The target is the pilus assembly protein PilZ from Myxococcia, or possibly one domain of it.

Target sequence: MGDRRDSPRIPLALLVRYPEVGGSFEERGGDVGLGGVYFEERFEPQGAGVELRFKLPTLQEEVRCLGEILRVSDEGEGVFGVHARFEELPSETERALARFIDDNELSRS

Starting nanobody (VHH), numbered sequentially along the chain: QVQLVESGGGPVEAGGSLRLSCAASGRTSRTAVTAWFRQAPGKEREFLSVLRKSGKIMSIADSVKGRFTMSRDPAKITVYLQMNGLKPEDTAVYYCAASPEYYVKRVSKPESYDDWGQGTQVTVSS

In silico complex, binder last:
């Protein structure tokens, strides 16, 4: 039927933290696209927000941003899939992200 | 592909209480949310409440807050709706629904749920 993804997503390690919990950022496996991220969790998120940190080879500074949790899926085996959109990214960061995705799309051919 | 069967409906006097059950079977291992809706004659389905897999209530409609409570038996996949202080306007067919995923801002929408029961009639007499 339809594809749940409108744009490419590239595997990338993500550091995540939840505003309502605080504490240390925790590493999660996931992927990144132009509009947001997907990552796997061992528990169901309680709130609607997530703090994100990740590195792009196309940007010198670590990306630090907020995401809005849009969708949660039960992947079984105690794993939850979490889909979050970026709330707001600086233009420089958006451009660096777009270049990163383009570079990985071209290298796949 | 979860089969859902509601039970526990029936006639009840105003002010009374009923406890509805939603029994699930089939592929129940991937059920992220379970919800209750109701539909009165000639009206659209009305969202009542939704429960996380953990058993914690995620949302409840203002119209029934304080009177209706969802819960789950920890050892079973049966979900309940406790209805207290029933009024004639609570007369409706009550449906349970389930989904392996949910959109955080759309849990009250019927379109968000993949699987539905056939419903159980609740009739509240004055």
């Amino acid at each position: 039927m339809g594809d749940r993804r409108d744009s490419p997503r590239i595997p990338l390690a993500l550091l995540v933290r939840y505003p309502e919990v605080g504490g240390s950022f925790e590493e999660r496996g996931g992927d990144v696209g132009l509009g947001g991220v997907y990552f796997e969790e061992r528990f169901e998120p309680q709130g609607a927000g997530v703090e994100l940190r990740f590195k792009l080879p196309t940007l010198q500074e670590e990306v630090r941003c907020l995401g809005e949790i849009l969708r949660v899926s039960d992947e079984g085996e105690g794993v939850f899939g979490v889909h979050a959109r970026f709330e707001e990214l600086p233009s420089e960061t958006e451009r660096a992200l777009a270049r990163f995705i383009d570079d990985n799309e071209l290298s796949r051919s | 592909q979860v089969q859902l069967v509601e039970s526990g409906g029936g006639p009840v006097e105003a002010g009374g209480s009923l406890r509805l059950s939603c029994a699930a079977s089939g592929r129940t291992s991937r059920t992220a949310v379970t919800a209750w809706f109701r539909q009165a004659p000639g009206k659209e389905r009305e969202f009542l409440s939704v429960l996380r897999k953990s058993g914690k209530i995620m949302s409840i409609a203002d119209s029934v807050k304080g009177r209706f409570t969802m819960s789950r038996d920890p050892a079973k996949i049966t979900v309940y709706l406790q209805m207290n202080g029933l009024k004639p306007e609570d007369t409706a067919v009550y449906y349970c629904a389930a989904s392996p995923e949910y959109y955080v801002k759309r849990v009250s929408k019927p379109e968000s749920y993949d699987d539905w029961g056939q419903g159980t009639q609740v009739t509240v007499s004055s």

All structures and outcomes here come from prediction, and no affinity has been measured.

The first variant, V104I, alters a CDR3 residue of the nanobody that packs against the target's Ile69 and shares a backbone hydrogen bond with Leu70. It ranks far lower than the starting design, which serves as the reference, and has no reliable docked structure. Extra bulk on a side chain branched close to the backbone may disturb the pairing with Leu70.

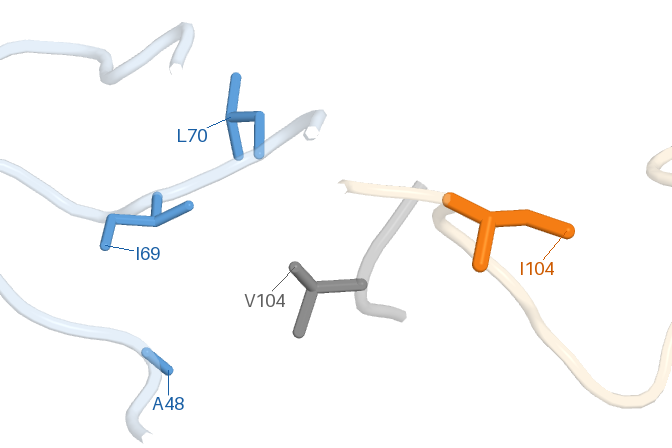
V104I near target Ala48, Ile69 and Leu70, with the old side chain in gray, the new one in orange and target residues in blue. Here and below, any dashes link polar atoms that lie close in one sampled model; the text goes by what most predictions agree on, which may be fewer bonds.

M58L replaces a CDR2 methionine that only grazes the target's Glu44. Computed binding goes down, and the nanobody's placement becomes uncertain. So marginal a contact does not explain the loss.

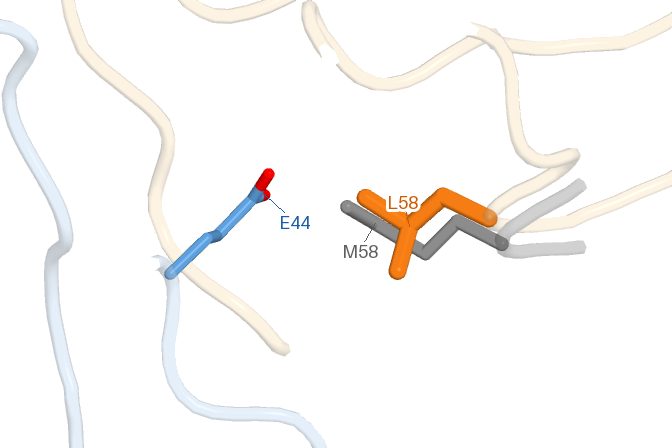
M58L beside target Glu44.

P100D changes the CDR3 proline whose backbone hydrogen-bonds to that of target Asp74. This mutation is expected to reduce affinity sharply, and no dependable complex emerges. Proline probably holds the loop in shape for that bond, whereas aspartate is more flexible and brings negative charge toward an acidic part of the target.

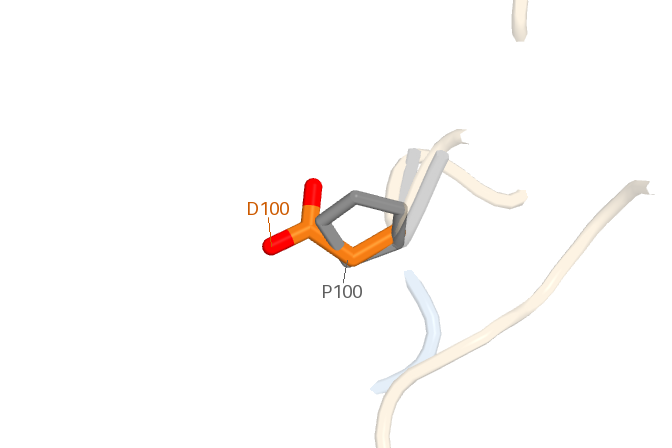
The P100D site, with no target residue close enough to draw.

In CDR1, T31E replaces a threonine in light contact with target Asp74. The variant scores far below the reference and lacks a well-defined binding mode. Repulsion between the new carboxylate and Asp74 is a plausible cause.

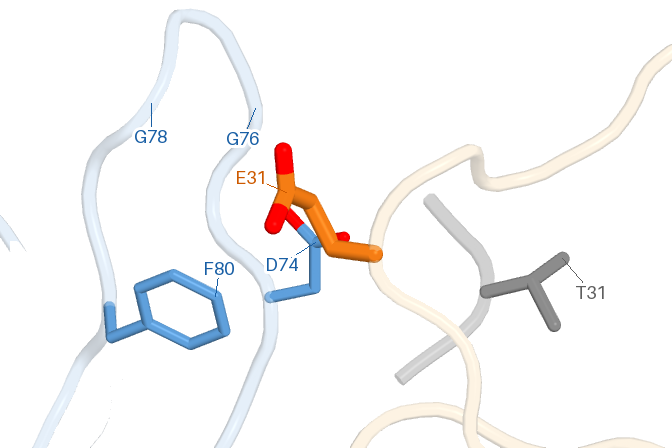
T31E near target Asp74, Gly76 and Phe80.

Y102T acts on a CDR3 tyrosine that hydrogen-bonds to target Glu44, packs against Glu44 and Val72, and pairs with the Val72 backbone. It is greatly inferior by the score, with no trustworthy pose. Threonine retains a hydroxyl but is probably too short to reach Glu44 or fill the ring's space.

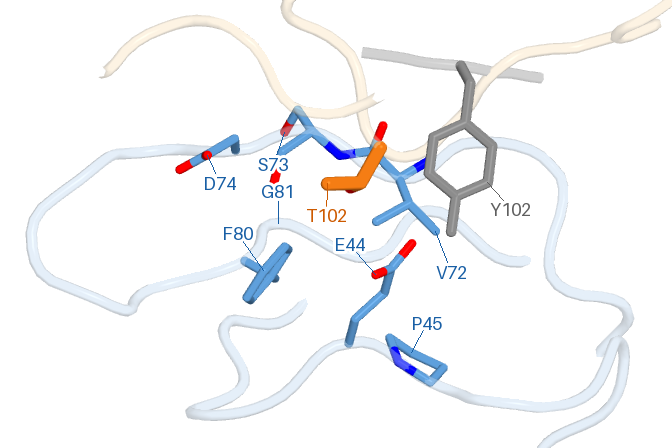
Y102T among target Glu44, Val72 and Asp74.

R30L removes a CDR1 arginine that lies against target Glu75 and hydrogen-bonds to its backbone. Computed binding drops steeply, and the model cannot place the nanobody with confidence. Leucine has neither a side-chain hydrogen-bond donor nor a positive charge, both of which likely suit this acidic patch.

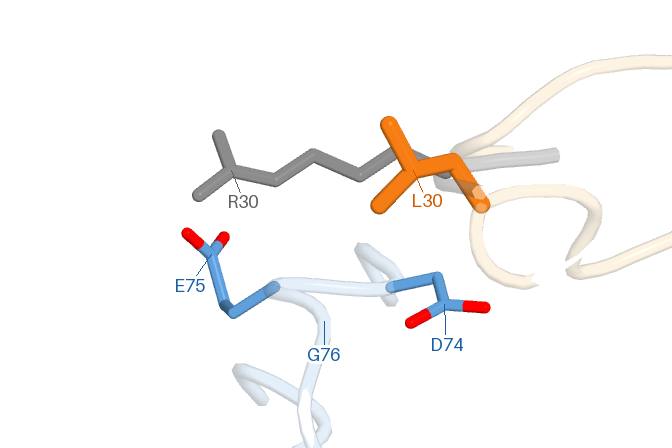
R30L near target Asp74, Glu75 and Gly76.

Y102M returns to the tyrosine that contacts target Glu44 and Val72. The variant ranks much lower, and its docking is unresolved. A flexible hydrophobic chain apparently cannot stand in for a flat ring with a polar tip.

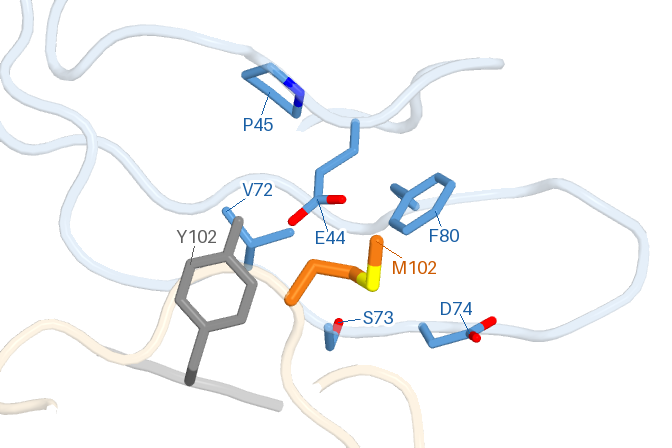
Y102M among target Glu44, Val72 and Phe80.

Y102F removes only the hydroxyl of the same tyrosine, the group suited to hydrogen bonding with target Glu44. It scores below the reference and also gives no reliable pose, although the loss is smaller than with threonine or methionine. The comparison suggests that the ring and the hydroxyl each contribute.

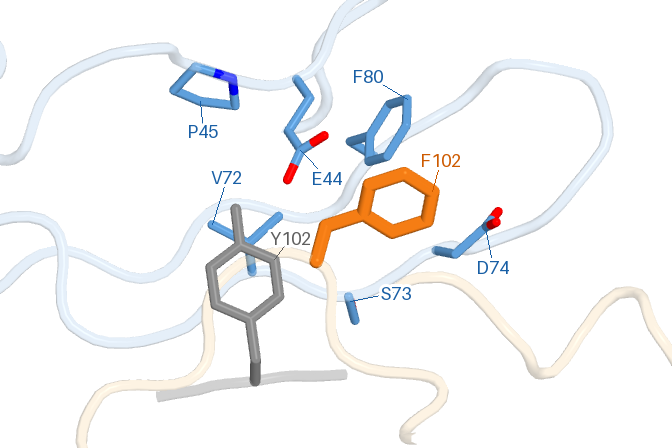
Y102F among target Glu44, Val72 and Phe80.

V104M revisits the valine that rests on target Ile69 and pairs with the Leu70 backbone. This mutation is expected to enhance affinity, and the variant becomes the reference. Met104 keeps both interactions and adds packing against target Ala48 and Leu70. Given the isoleucine result, shape seems to matter more than hydrophobicity alone: an unbranched, flexible chain can reach more surface without crowding the paired backbones.

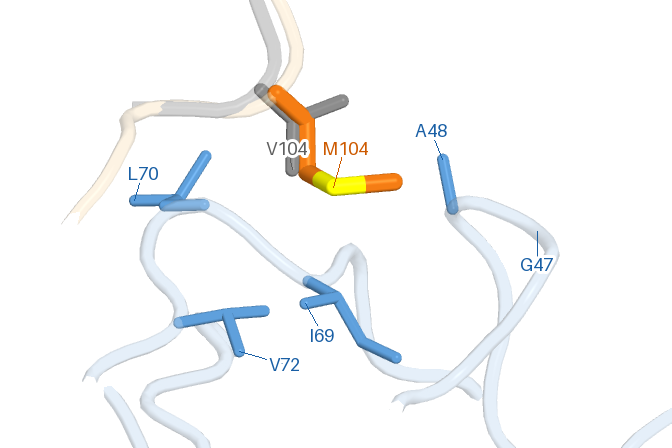
V104M with target Ala48, Ile69 and Leu70.

K109D reverses the charge of a CDR3 lysine that has no persistent contact with the target. Against the V104M reference, the variant ranks far lower and has no convincing docked arrangement. Direct contacts offer no explanation, though a change in loop conformation or a less favorable overall charge could be involved.

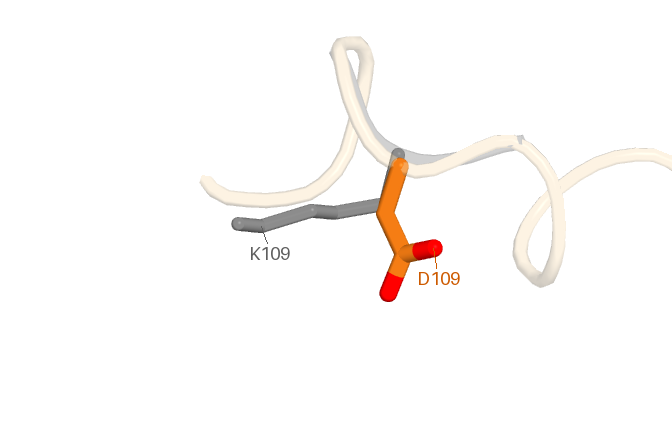
The K109D site, with no target residue close enough to draw.

R52S shortens a CDR2 arginine that packs against target Glu44, forms a salt bridge with it and hydrogen-bonds to the Pro45 backbone. Computed binding goes down. Ser52 hydrogen-bonds to Glu44, as does the nanobody's Ser54, while its Lys56 bonds to the backbone of target Gln46. These new polar contacts apparently do not make up for the packing and other interactions of the larger side chain.

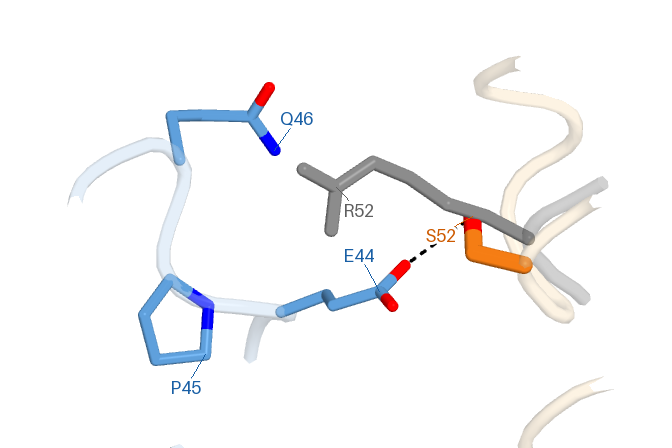
R52S near target Glu44, Pro45 and Gln46.

Also in CDR2, K56N replaces a lysine that just brushes target Gln46. The variant scores about level with the reference and is not carried forward. Asn56 hydrogen-bonds to Gln46, the nanobody's Arg52 gains a bond to the Gln46 backbone, and its Ser54 backbone bonds to target Glu44. Such bonds may yield little if they merely replace bonds to water.

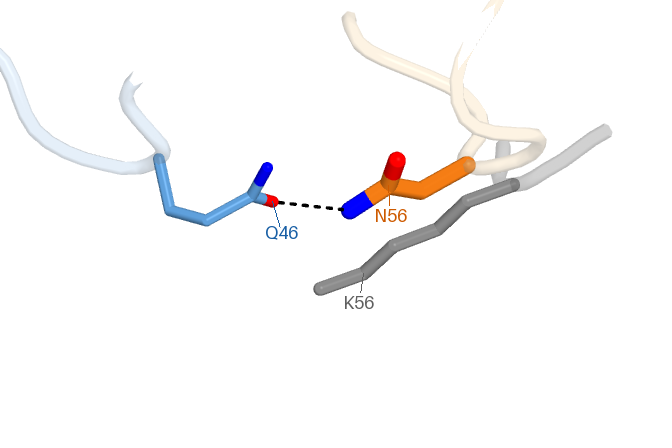
K56N beside target Gln46.

R30Y puts an aromatic ring in place of the arginine that packs on target Glu75 and bonds to its backbone. A large reduction in affinity is expected, and the complex is no longer modelled with confidence. Tyrosine is bulky and can donate a hydrogen bond, so this result, together with R30L, points to arginine's charge or flexible reach as the useful feature.

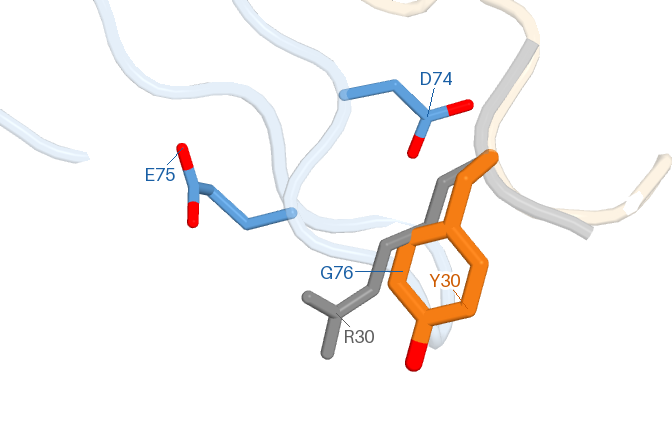
R30Y near target Asp74, Glu75 and Gly76.

R52N substitutes a short amide for the arginine that engages target Glu44 and Pro45. The variant is markedly inferior by the score, with no settled pose. Like serine, asparagine probably provides too little packing against Glu44, though the contacts do not show why it fares worse than serine.

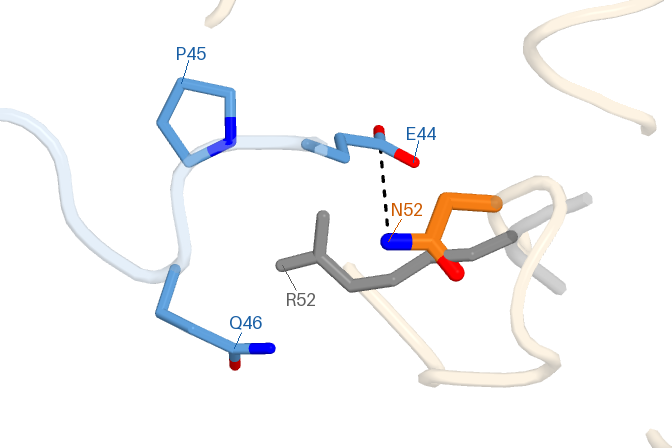
R52N near target Glu44, Pro45 and Gln46.

R52L places a hydrophobic side chain at the same position, where arginine packs and forms a salt bridge with target Glu44 and bonds to Pro45. Computed binding goes up substantially, and V104M/R52L becomes the reference. Leu52 keeps only the packing against Glu44, but its neighbors adjust. The nanobody's Lys53 gains a backbone hydrogen bond to Glu44 and packs on target Phe80. Its Arg30 shifts its hydrogen bond from the backbone of target Glu75 to that of Asp74, and its Tyr102 stops packing on Glu44 while still hydrogen-bonding to it. Leucine probably fits the nonpolar stem of the glutamate and lets CDR2 seat better, outweighing the lost salt bridge.

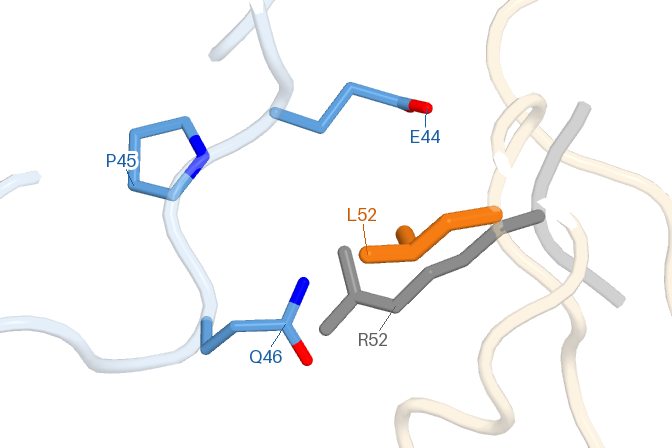
R52L near target Glu44, Pro45 and Gln46.

K53L changes the adjacent lysine, which forms a salt bridge with target Asp74, packs on Phe80 and bonds to Glu44 through its backbone. The variant scores far below the V104M/R52L reference. Only the backbone bond survives, suggesting that leucine supplies neither the charge for Asp74 nor a suitable shape for Phe80.

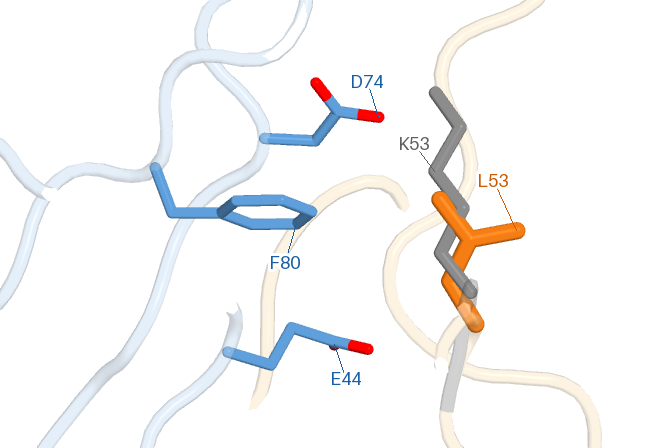
K53L with target Glu44, Asp74 and Phe80.

Y102D introduces an acid in place of the tyrosine that hydrogen-bonds to target Glu44 and both packs and pairs with Val72. It is expected to reduce affinity greatly, and no credible pose remains. Aspartate lacks the ring and the donor hydroxyl, and its charge likely repels Glu44.

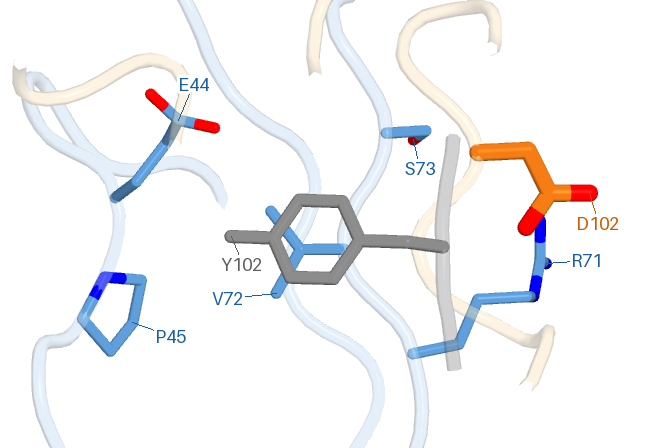
Y102D near target Glu44, Arg71 and Val72.

K53N is a polar replacement for the lysine that contacts target Glu44, Asp74 and Phe80. It ranks lower than the reference, though by less than K53L. Asn53 preserves the backbone bond to Glu44 and the packing on Phe80 but loses the salt bridge. The two variants together suggest that the Asp74 charge pair and the Phe80 contact both matter.

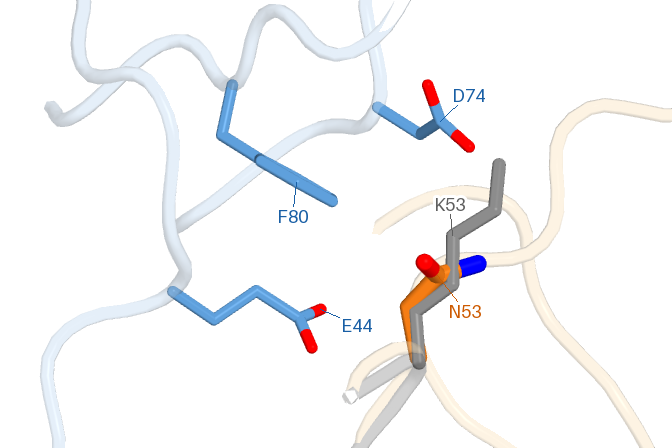
K53N with target Glu44, Asp74 and Phe80.

L52A trims the leucine that packs against target Glu44 to a methyl group. Computed binding falls sharply. Ala52 makes only faint contact with Glu44, which implies that leucine's benefit depends on its own bulk and not simply on the removal of arginine.

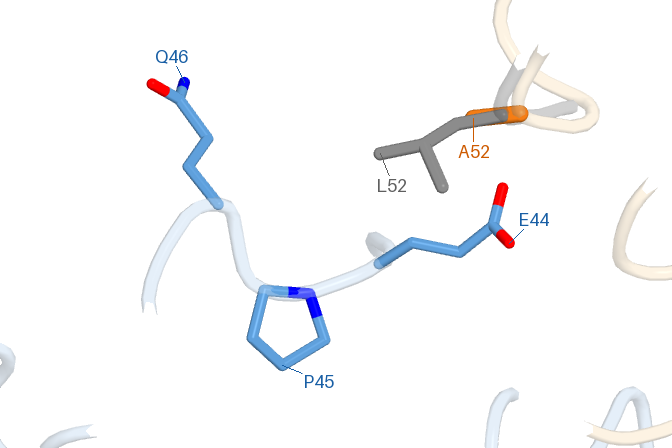
L52A near target Glu44, Pro45 and Gln46.

The best design overall is V104M/R52L, which ranks far higher than the starting nanobody and has a confidently predicted interface.

Final sequence: QVQLVESGGGPVEAGGSLRLSCAASGRTSRTAVTAWFRQAPGKEREFLSVLLKSGKIMSIADSVKGRFTMSRDPAKITVYLQMNGLKPEDTAVYYCAASPEYYMKRVSKPESYDDWGQGTQVTVSS

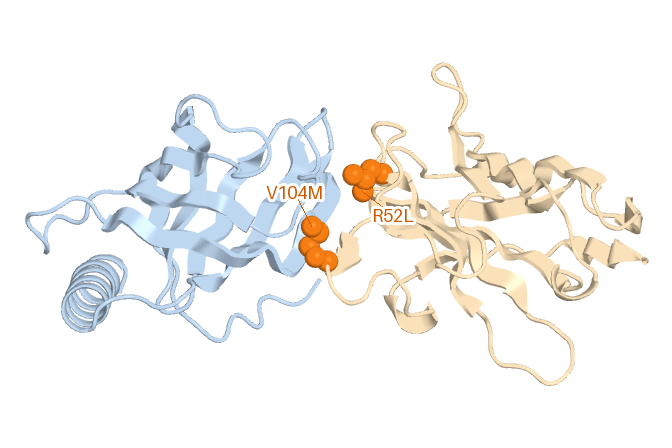
The final complex, with the target in pale blue, the nanobody in pale orange and the side chains changed by V104M/R52L as orange spheres.

The predictions favor a binder whose CDR3 runs along the target strand from Glu68 to Asp74, with the backbones of Pro100, Tyr102 and Met104 bonded to target Asp74, Val72 and Leu70, respectively. Position 100 prefers proline to aspartate, and position 102 prefers tyrosine, whose ring covers Val72 and whose hydroxyl can reach Glu44. Position 104 does best with a long, unbranched hydrophobic chain against target Gly47, Ala48 and Ile69. The nanobody's Glu101 and Lys105 form salt bridges with target Arg71 and Glu68, and its Tyr103 packs on Arg71, although these three positions were not varied.

Outside CDR3, the models favor a leucine-sized hydrophobic residue at position 52 against target Glu44. Positive charge is preferred toward target Asp74 and Glu75, supplied by Arg30 and by Lys53, which also packs on target Phe80. The changes predicted to weaken binding include acids at nanobody positions 31, 100, 102 and 109, neutral residues at 30 and 53, small or short polar residues at 52, leucine at 58, isoleucine at 104, and every tested replacement of Tyr102.